A tryptophan on one helix of the target, a bacterial response regulatory domain-containing protein, was the most distinctive residue of this site. Nonpolar side chains lay nearby, with acidic and polar ones around them.

Target sequence: MISWKGRESIKPLKILIVDDELLIRWSLTQALSQEGHEVMAVENATKAIDATRHHLFDYIITDLVMPELDGWTVLEFARQNHPSSRVILITAYGAEDTKKIAKERGAWAYIEKPYLIDEIKKIIKQGPQRPQGQNN

Starting minibinder sequence: DEKRLRKLEFIIDILFENLKDILPNLGPEDAKKEVKKLRKLLEKYAKGGISEEEFVEILEKIFEEVKKKAKQ

A model of the two together, with the target as the first chain:
Amino acid sequence: MISWKGRESIKPLKILIVDDELLIRWSLTQALSQEGHEVMAVENATKAIDATRHHLFDYIITDLVMPELDGWTVLEFARQNHPSSRVILITAYGAEDTKKIAKERGAWAYIEKPYLIDEIKKIIKQGPQRPQGQNN
Amino acid sequence: DEKRLRKLEFIIDILFENLKDILPNLGPEDAKKEVKKLRKLLEKYAKGGISEEEFVEILEKIFEEVKKKAKQ
């Protein structure tokens, strides 16, 4: 009898990816699914909100800048309606005070692009602390 | 353009993380073939020669092949 050690020792998390770029959604889905997690990916905030009405997610990883409704909308909705879901904001174009605002609005973590996928994995693995990125 | 370049940097990082543990399980000739496929695919995408949908479709096929061969 052969067992995968990773599979036996991993508690699968339910993770929602929200990003309007297909390649980013695919890439994050592959990376996190390889860790044994259940991953759903949607292309915009409206579909993210709809998904959270039908599924409970442990983590919601959302791009901050998206057409129409942005990642702030996803964060606000999750904080109001699904407070047990941890929202990680990702952006390529953060302003200097955007990290402070993200923390004040209850984001679990704030990550600026470019980033390594390991940074996301570390935040998810660490659990209860409130990381402020890799340097914190 | 700059947005495409940044997207490529992110994709290369993701590809490395997804494949680093799998590619060594292939024989060296199979690993060379898959890396060559990936390099050619990335070059086509960088030049704008394929759509994102086509790029993802081909990536998924390569990942499926690598995972299948690594299990043997």

The binder's third helix rested against that tryptophan, W26, and against target L22 and L23. Its first helix ran from target E21 to Q34 and also met Y115, L116 and I117. All structures here were computer models, and every effect on binding was predicted from them, not measured.

## Round 1: position 53

The first swap was E to S at position 53, in the third helix, where the glutamate lay against target L22. The variant ranked lower than the starting design and was set aside. It could not be placed reliably on the target, so one can only infer that serine was too short to cover L22.

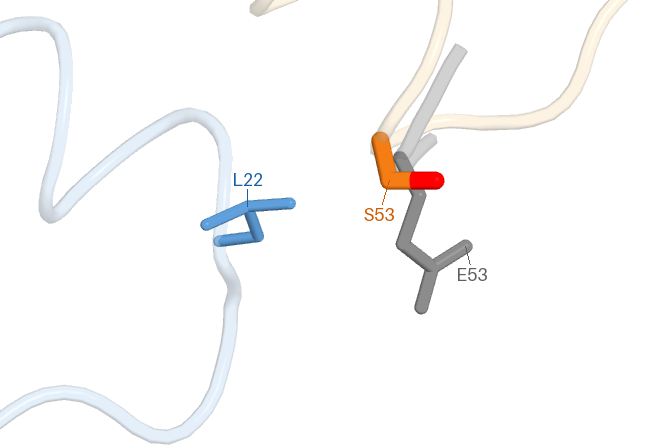
E to S at position 53 beside target L22, with the old side chain gray, the new one orange and the target blue. Throughout, dashed lines are the polar contacts of just the one model drawn; only those that persist from model to model count as bonds in the text.

## Round 2: positions 10 and 55

F to D at position 10 accompanied F to N at position 55. Binder F10 had touched target I24 and Y115, and F55 had touched L23. The calculation disfavored the pair and gave no dependable pose. Small polar groups probably suited these nonpolar surfaces poorly, though neither swap could be blamed alone.

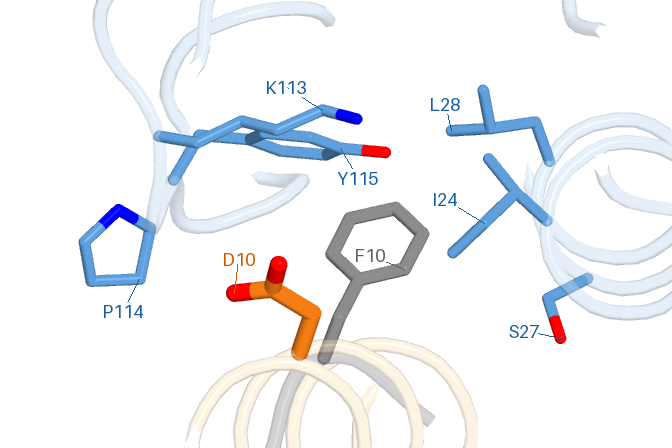
F to D at position 10, near target I24 and Y115.

## Round 3: positions 17 and 21

This round combined E to H at position 17 with D to Y at position 21. Binder E17 lay on target I117, near the like charge of D118, while D21 only grazed target Q34. The variant came out behind in the prediction. Its placement was uncertain, leaving no contacts to explain why.

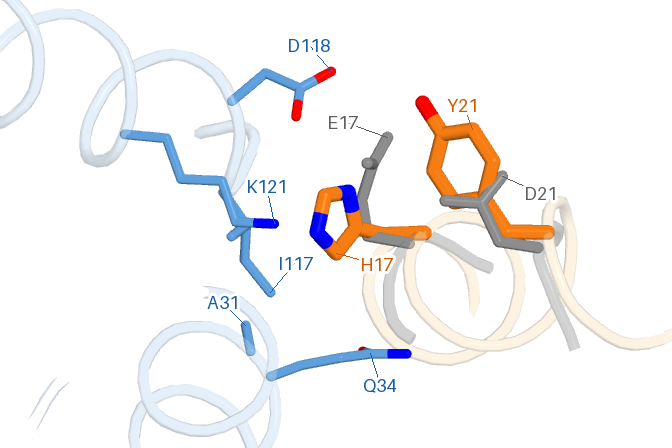
E to H at position 17 and D to Y at position 21, with target Q34, I117, D118 and K121.

## Round 4: position 7

K to R at position 7 replaced a first-helix lysine that leaned on target E21 and formed a salt bridge with it. Predicted binding was essentially unchanged, and lysine stayed. Arginine made the same bridge, apparently an equivalent way to pair with the acid.

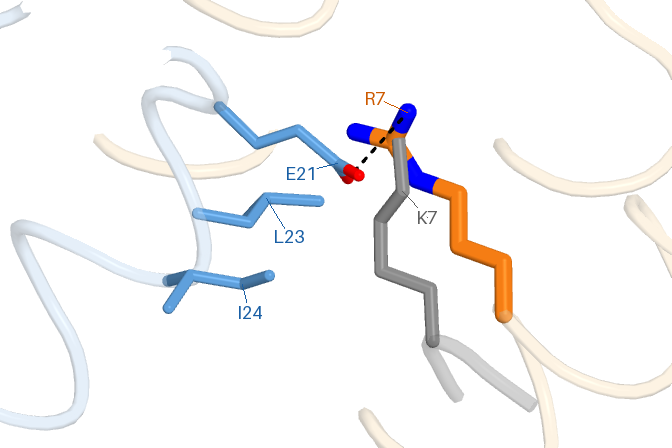
K to R at position 7, with target E21, L23 and I24.

## Round 5: positions 17 and 63

E to D at position 17 came with F to Y at position 63. The old residues had touched target I117 and W26, respectively. The pair ranked about level with the starting design and was not kept. Binder D17 formed a salt bridge with target K121, and Y63 a hydrogen bond with target Q34. These gains may have been offset by loss of the old packing and of binder N18's contacts with target A31.

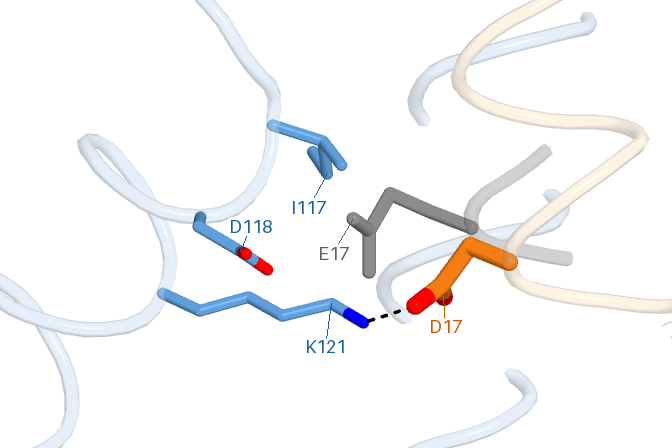
E to D at position 17, with target I117, D118 and K121.

## Round 6: position 17

E to R at position 17 reversed the charge of the residue lying on target I117 beside D118. The swap was predicted to diminish binding, and no reliable pose emerged. Although D118 seemed to invite a positive partner, target K121 was also nearby, which may explain why an acid suited this position better.

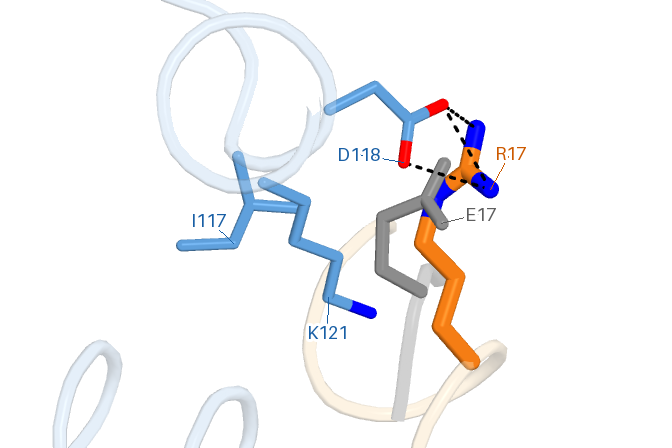
E to R at position 17, with target I117, D118 and K121.

## Round 7: positions 10 and 25

F to Q at position 10 was paired with N to E at position 25. The phenylalanine had covered target I24 and Y115, whereas the asparagine had no lasting target contact. The pair ranked higher and became the working design.

Binder Q10 still lay against Y115, and E25 found no steady partner. Elsewhere, binder E52 gained a hydrogen bond to the backbone of target L23, while N18 lost its bond to A31 and I14 left I117. Glutamine can both pack and hydrogen-bond, which may suit the loop bearing Y115, but the two swaps were not tested separately.

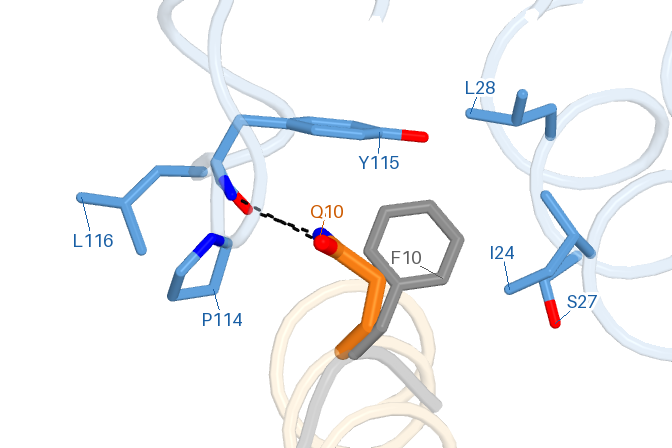
F to Q at position 10, near target I24, Y115 and L116.

## Round 8: position 52

E to I at position 52 removed the glutamate that touched target L23 and bonded to its backbone. The calculation showed no real preference, so the working design stood. Isoleucine only brushed target L22, and the binder shifted. New contacts, including a salt bridge from binder K20 to target D118, perhaps balanced lost packing on target W26, A31 and L116.

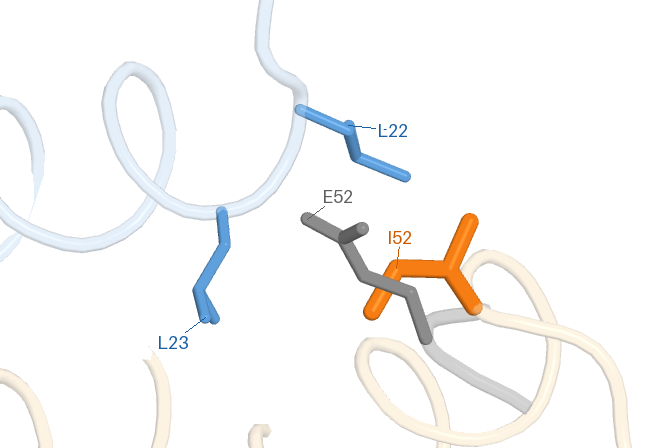
E to I at position 52, with target L22 and L23.

## Round 9: position 18

The swap was N to L at position 18, in the first helix. The asparagine had lain against target Q30 and A31, with its backbone hydrogen-bonded to Q34. Leucine was predicted to stabilize the complex and was carried forward. It rested on Q30 and Q34, while binder I14 regained target I117, E60 bonded to W26, and K67 lost a bond to Q30. A nonpolar side chain plausibly fitted the methylene groups of the target's glutamines better.

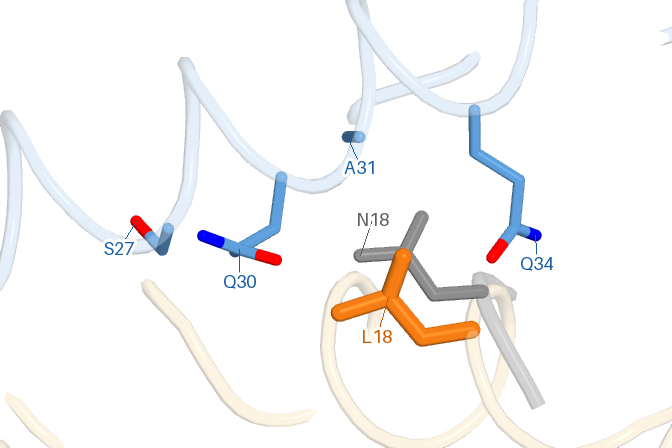
N to L at position 18, with target S27, Q30, A31 and Q34.

## Round 10: position 14

I to L at position 14 moved the branch of a side chain seated on target S27 and I117. The variant ranked far lower than the working design. Leucine reached the same partners, but the binder shifted, pulling its Q10 off target Y115 and its I11 off S27. The altered shape seemed to have cost the neighbours their fit.

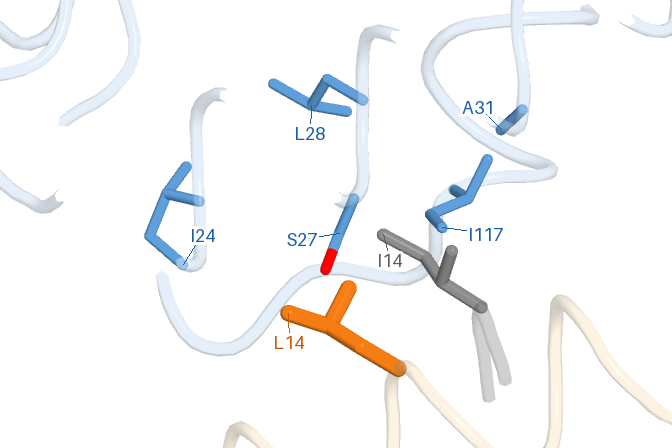
I to L at position 14, near target I24, S27 and I117.

## Round 11: position 8

L to A at position 8 shortened a first-helix residue with no persistent target contact. This was predicted to destabilize the complex greatly. Alanine likewise had no partner, yet binder Q10 lost its hold on target I24 and Y115. The leucine may have supported the binder's own fold, keeping the helix in position.

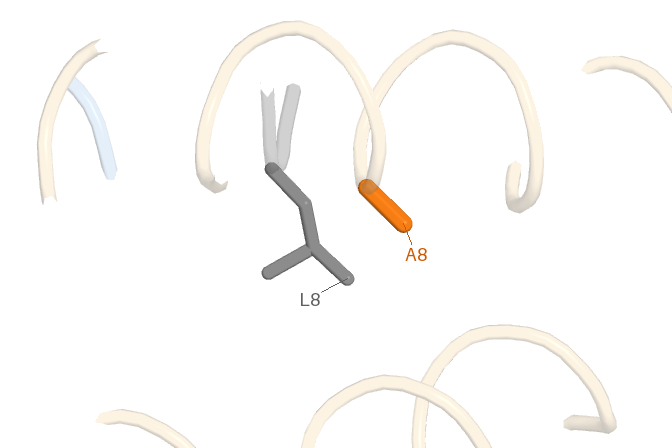
L to A at position 8, with no target residue near enough to show.

## Round 12: position 10

Next came Q to H at position 10. In the working design, the glutamine touched target I24 and Y115 and hydrogen-bonded to the Y115 backbone. Histidine came out behind in the prediction. It retained only I24, and binder D13 lost its contacts with target L116 and I117. The ring presumably could not reach the loop backbone as the flexible amide had.

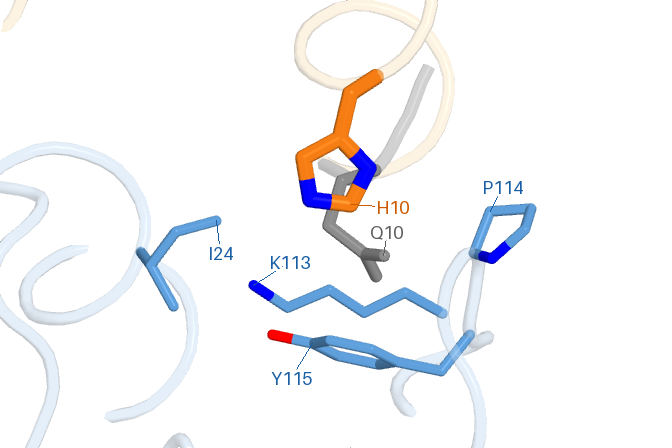
Q to H at position 10, with target I24, K113, P114 and Y115.

## Round 13: position 7

K to Y at position 7 put an aromatic ring in place of the lysine bridged to target E21. The calculation strongly disfavored it. Tyrosine lay against E21 without pairing its charge, and binder I11 left target S27 while D13 and I14 lost contacts with I117. Both the missing bridge and the ring's bulk may have contributed.

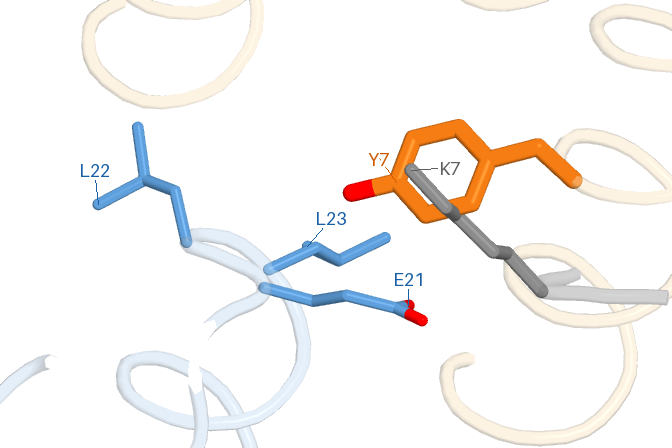
K to Y at position 7, with target E21, L22 and L23.

## Round 14: positions 11 and 14

I to K at position 11 was combined with I to L at position 14. Binder I11 had touched target L23 and S27, and I14 had touched S27 and I117. The prediction was roughly a tie, and both isoleucines stayed.

Binder K11 lay along target L23 and I24 and formed a salt bridge with E21, while L14 added target I24 and Y115 to its contacts. Because L14 alone had fared so poorly, the lysine appeared to compensate, perhaps by seating the helix differently.

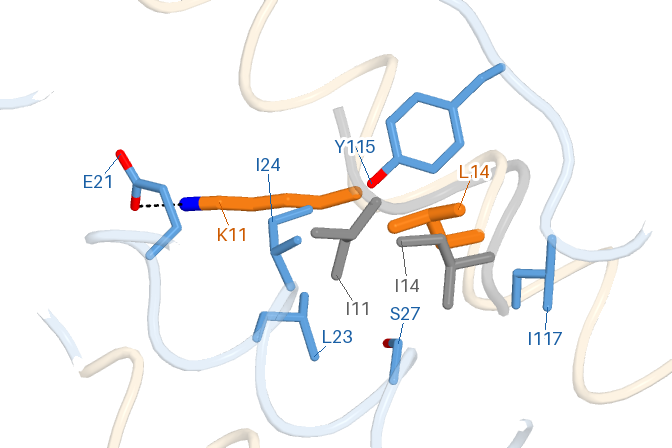
I to K at position 11 and I to L at position 14, with the old binder overlaid on the new pose near target E21, I24, S27 and Y115.

## Round 15: position 15

L to V at position 15 trimmed a side chain that touched target W26. Binding was predicted to diminish. Valine made no steady target contact, and binder E52 lost its bond to the target L23 backbone. The likely cause was insufficient reach, possibly compounded by valine's weaker preference for helices.

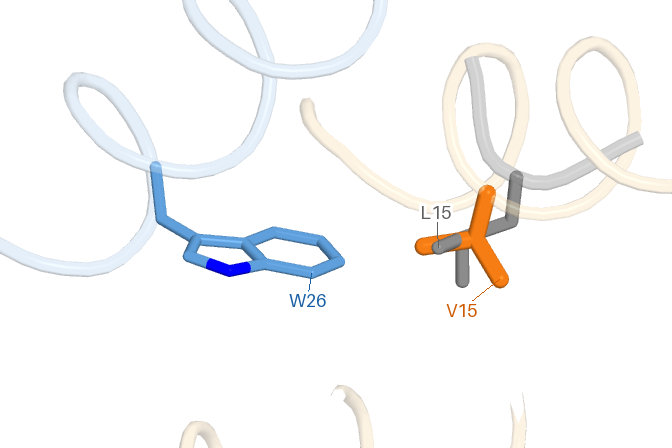
L to V at position 15, beside target W26.

## Round 16: position 60

E to W at position 60 replaced a third-helix glutamate that lay against target W26 and hydrogen-bonded to it. The variant ranked lower. The new ring still touched W26, but the bond vanished, as did binder L15's contact there. An acceptor for the indole NH seemed more useful than added bulk.

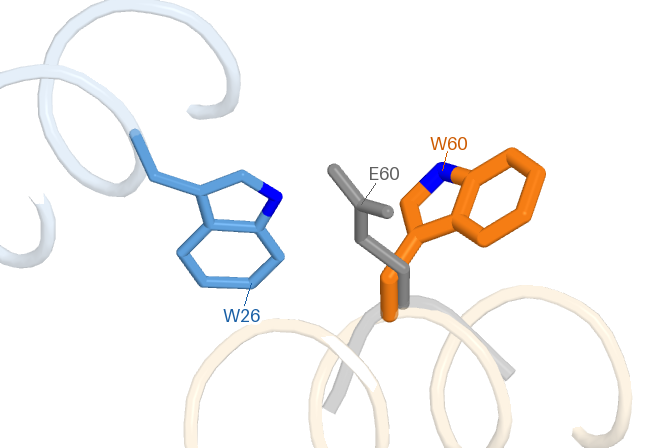
E to W at position 60, beside target W26.

## Round 17: positions 7 and 67

K to L at position 7 accompanied K to R at position 67. Binder K7 had paired with target E21, while K67, in the third helix, had no regular partner. Together the swaps were predicted to boost binding, and both entered the working design.

Binder L7 spread over target E21, L23 and I24, R67 hydrogen-bonded to target Q34, and binder K3 took over the E21 salt bridge. Unlike the tyrosine variant, this one added nonpolar packing at position 7 while keeping the acid paired. That may explain the gain, though neither swap could claim it alone.

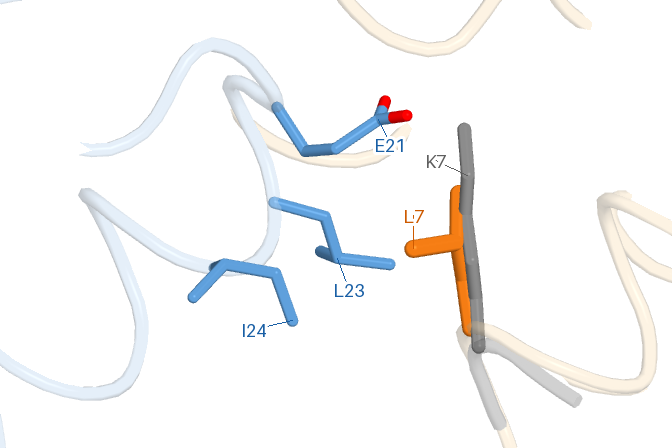
K to L at position 7, with target E21, L23 and I24.

## Round 18: position 67

R to Q at position 67 exchanged the arginine bonded to target Q34 for a shorter, neutral residue. Glutamine was favored by the calculation and kept. It hydrogen-bonded to the backbone of target S3, although binder V56 lost touch with target L23. A neutral amide may have sat more comfortably beside the target's N-terminal segment, which carried the positive K5 and R7.

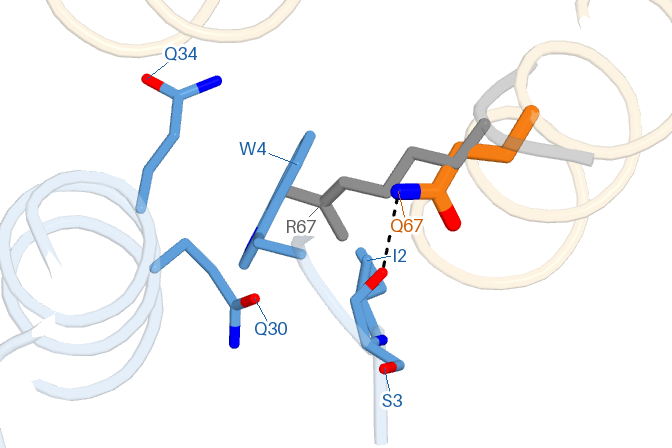
R to Q at position 67, near target I2, S3, W4 and Q34.

## Round 19: position 11

I to T at position 11 placed a smaller, polar residue where isoleucine had met target L23 and S27. It came out behind in the prediction and was dropped. Threonine kept those partners and added I24, but binder L7 and Y45 left L23, even as V56 returned to it. Poorer burial of that leucine was a plausible cause.

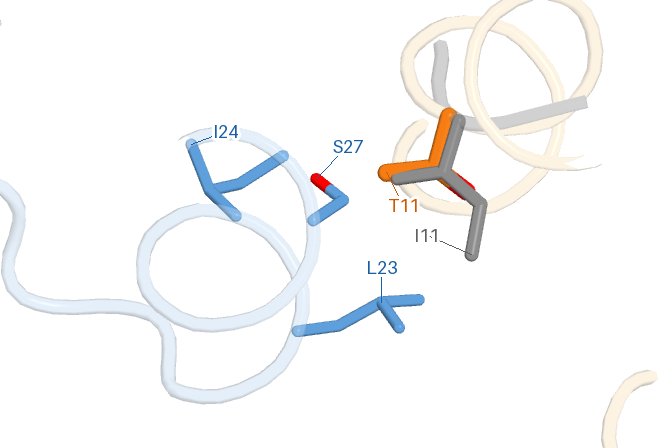
I to T at position 11, with target L23, I24 and S27.

## What the predictions favored

The best design was the one from round 18: DEKRLRLLEQIIDILFELLKDILPELGPEDAKKEVKKLRKLLEKYAKGGISEEEFVEILEKIFEEVQKKAKQ

It ranked far higher than the start, with a confidently modelled interface. It carried K to L at position 7, F to Q at position 10, N to L at position 18, N to E at position 25 and K to Q at position 67.

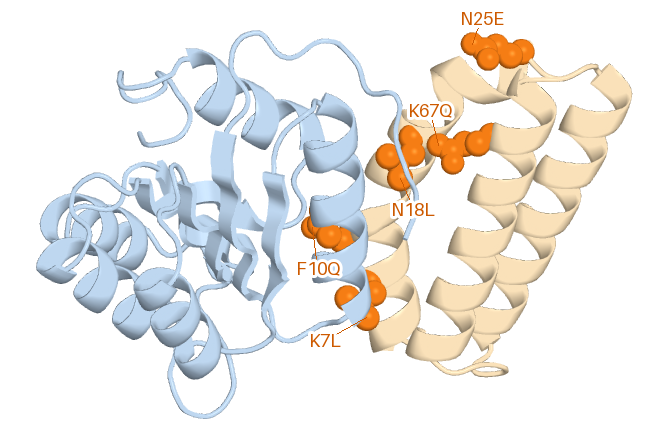
The whole final complex, with the target pale blue, the binder pale orange and the side chains changed from the start as orange spheres.

The predictions favored a close nonpolar covering of the target helix. Binder L15, V56, L59 and F63 surrounded target W26, while L7, I11, Y45 and F55 covered L23. Isoleucine at binder position 14 spanned target S27 and I117, and leucine at position 18 met target W4, Q30 and Q34.

Around this centre, the favored polar residues had specific partners: glutamines at binder positions 10 and 67 for the target backbone at Y115 and S3, and an acceptor at position 60 for W26. A positive residue, finally binder K3, paired with target E21, and an acid at position 17 paired with target R7 and K121.

The calculation disfavored shortening binder positions 11, 15 or 53, introducing the rings tried at 7 and 60, and placing histidine at 10 or arginine at 17. It strongly disfavored leucine at 14 without a compensating neighbour, and alanine at 8, even though that position had no steady contact with the target.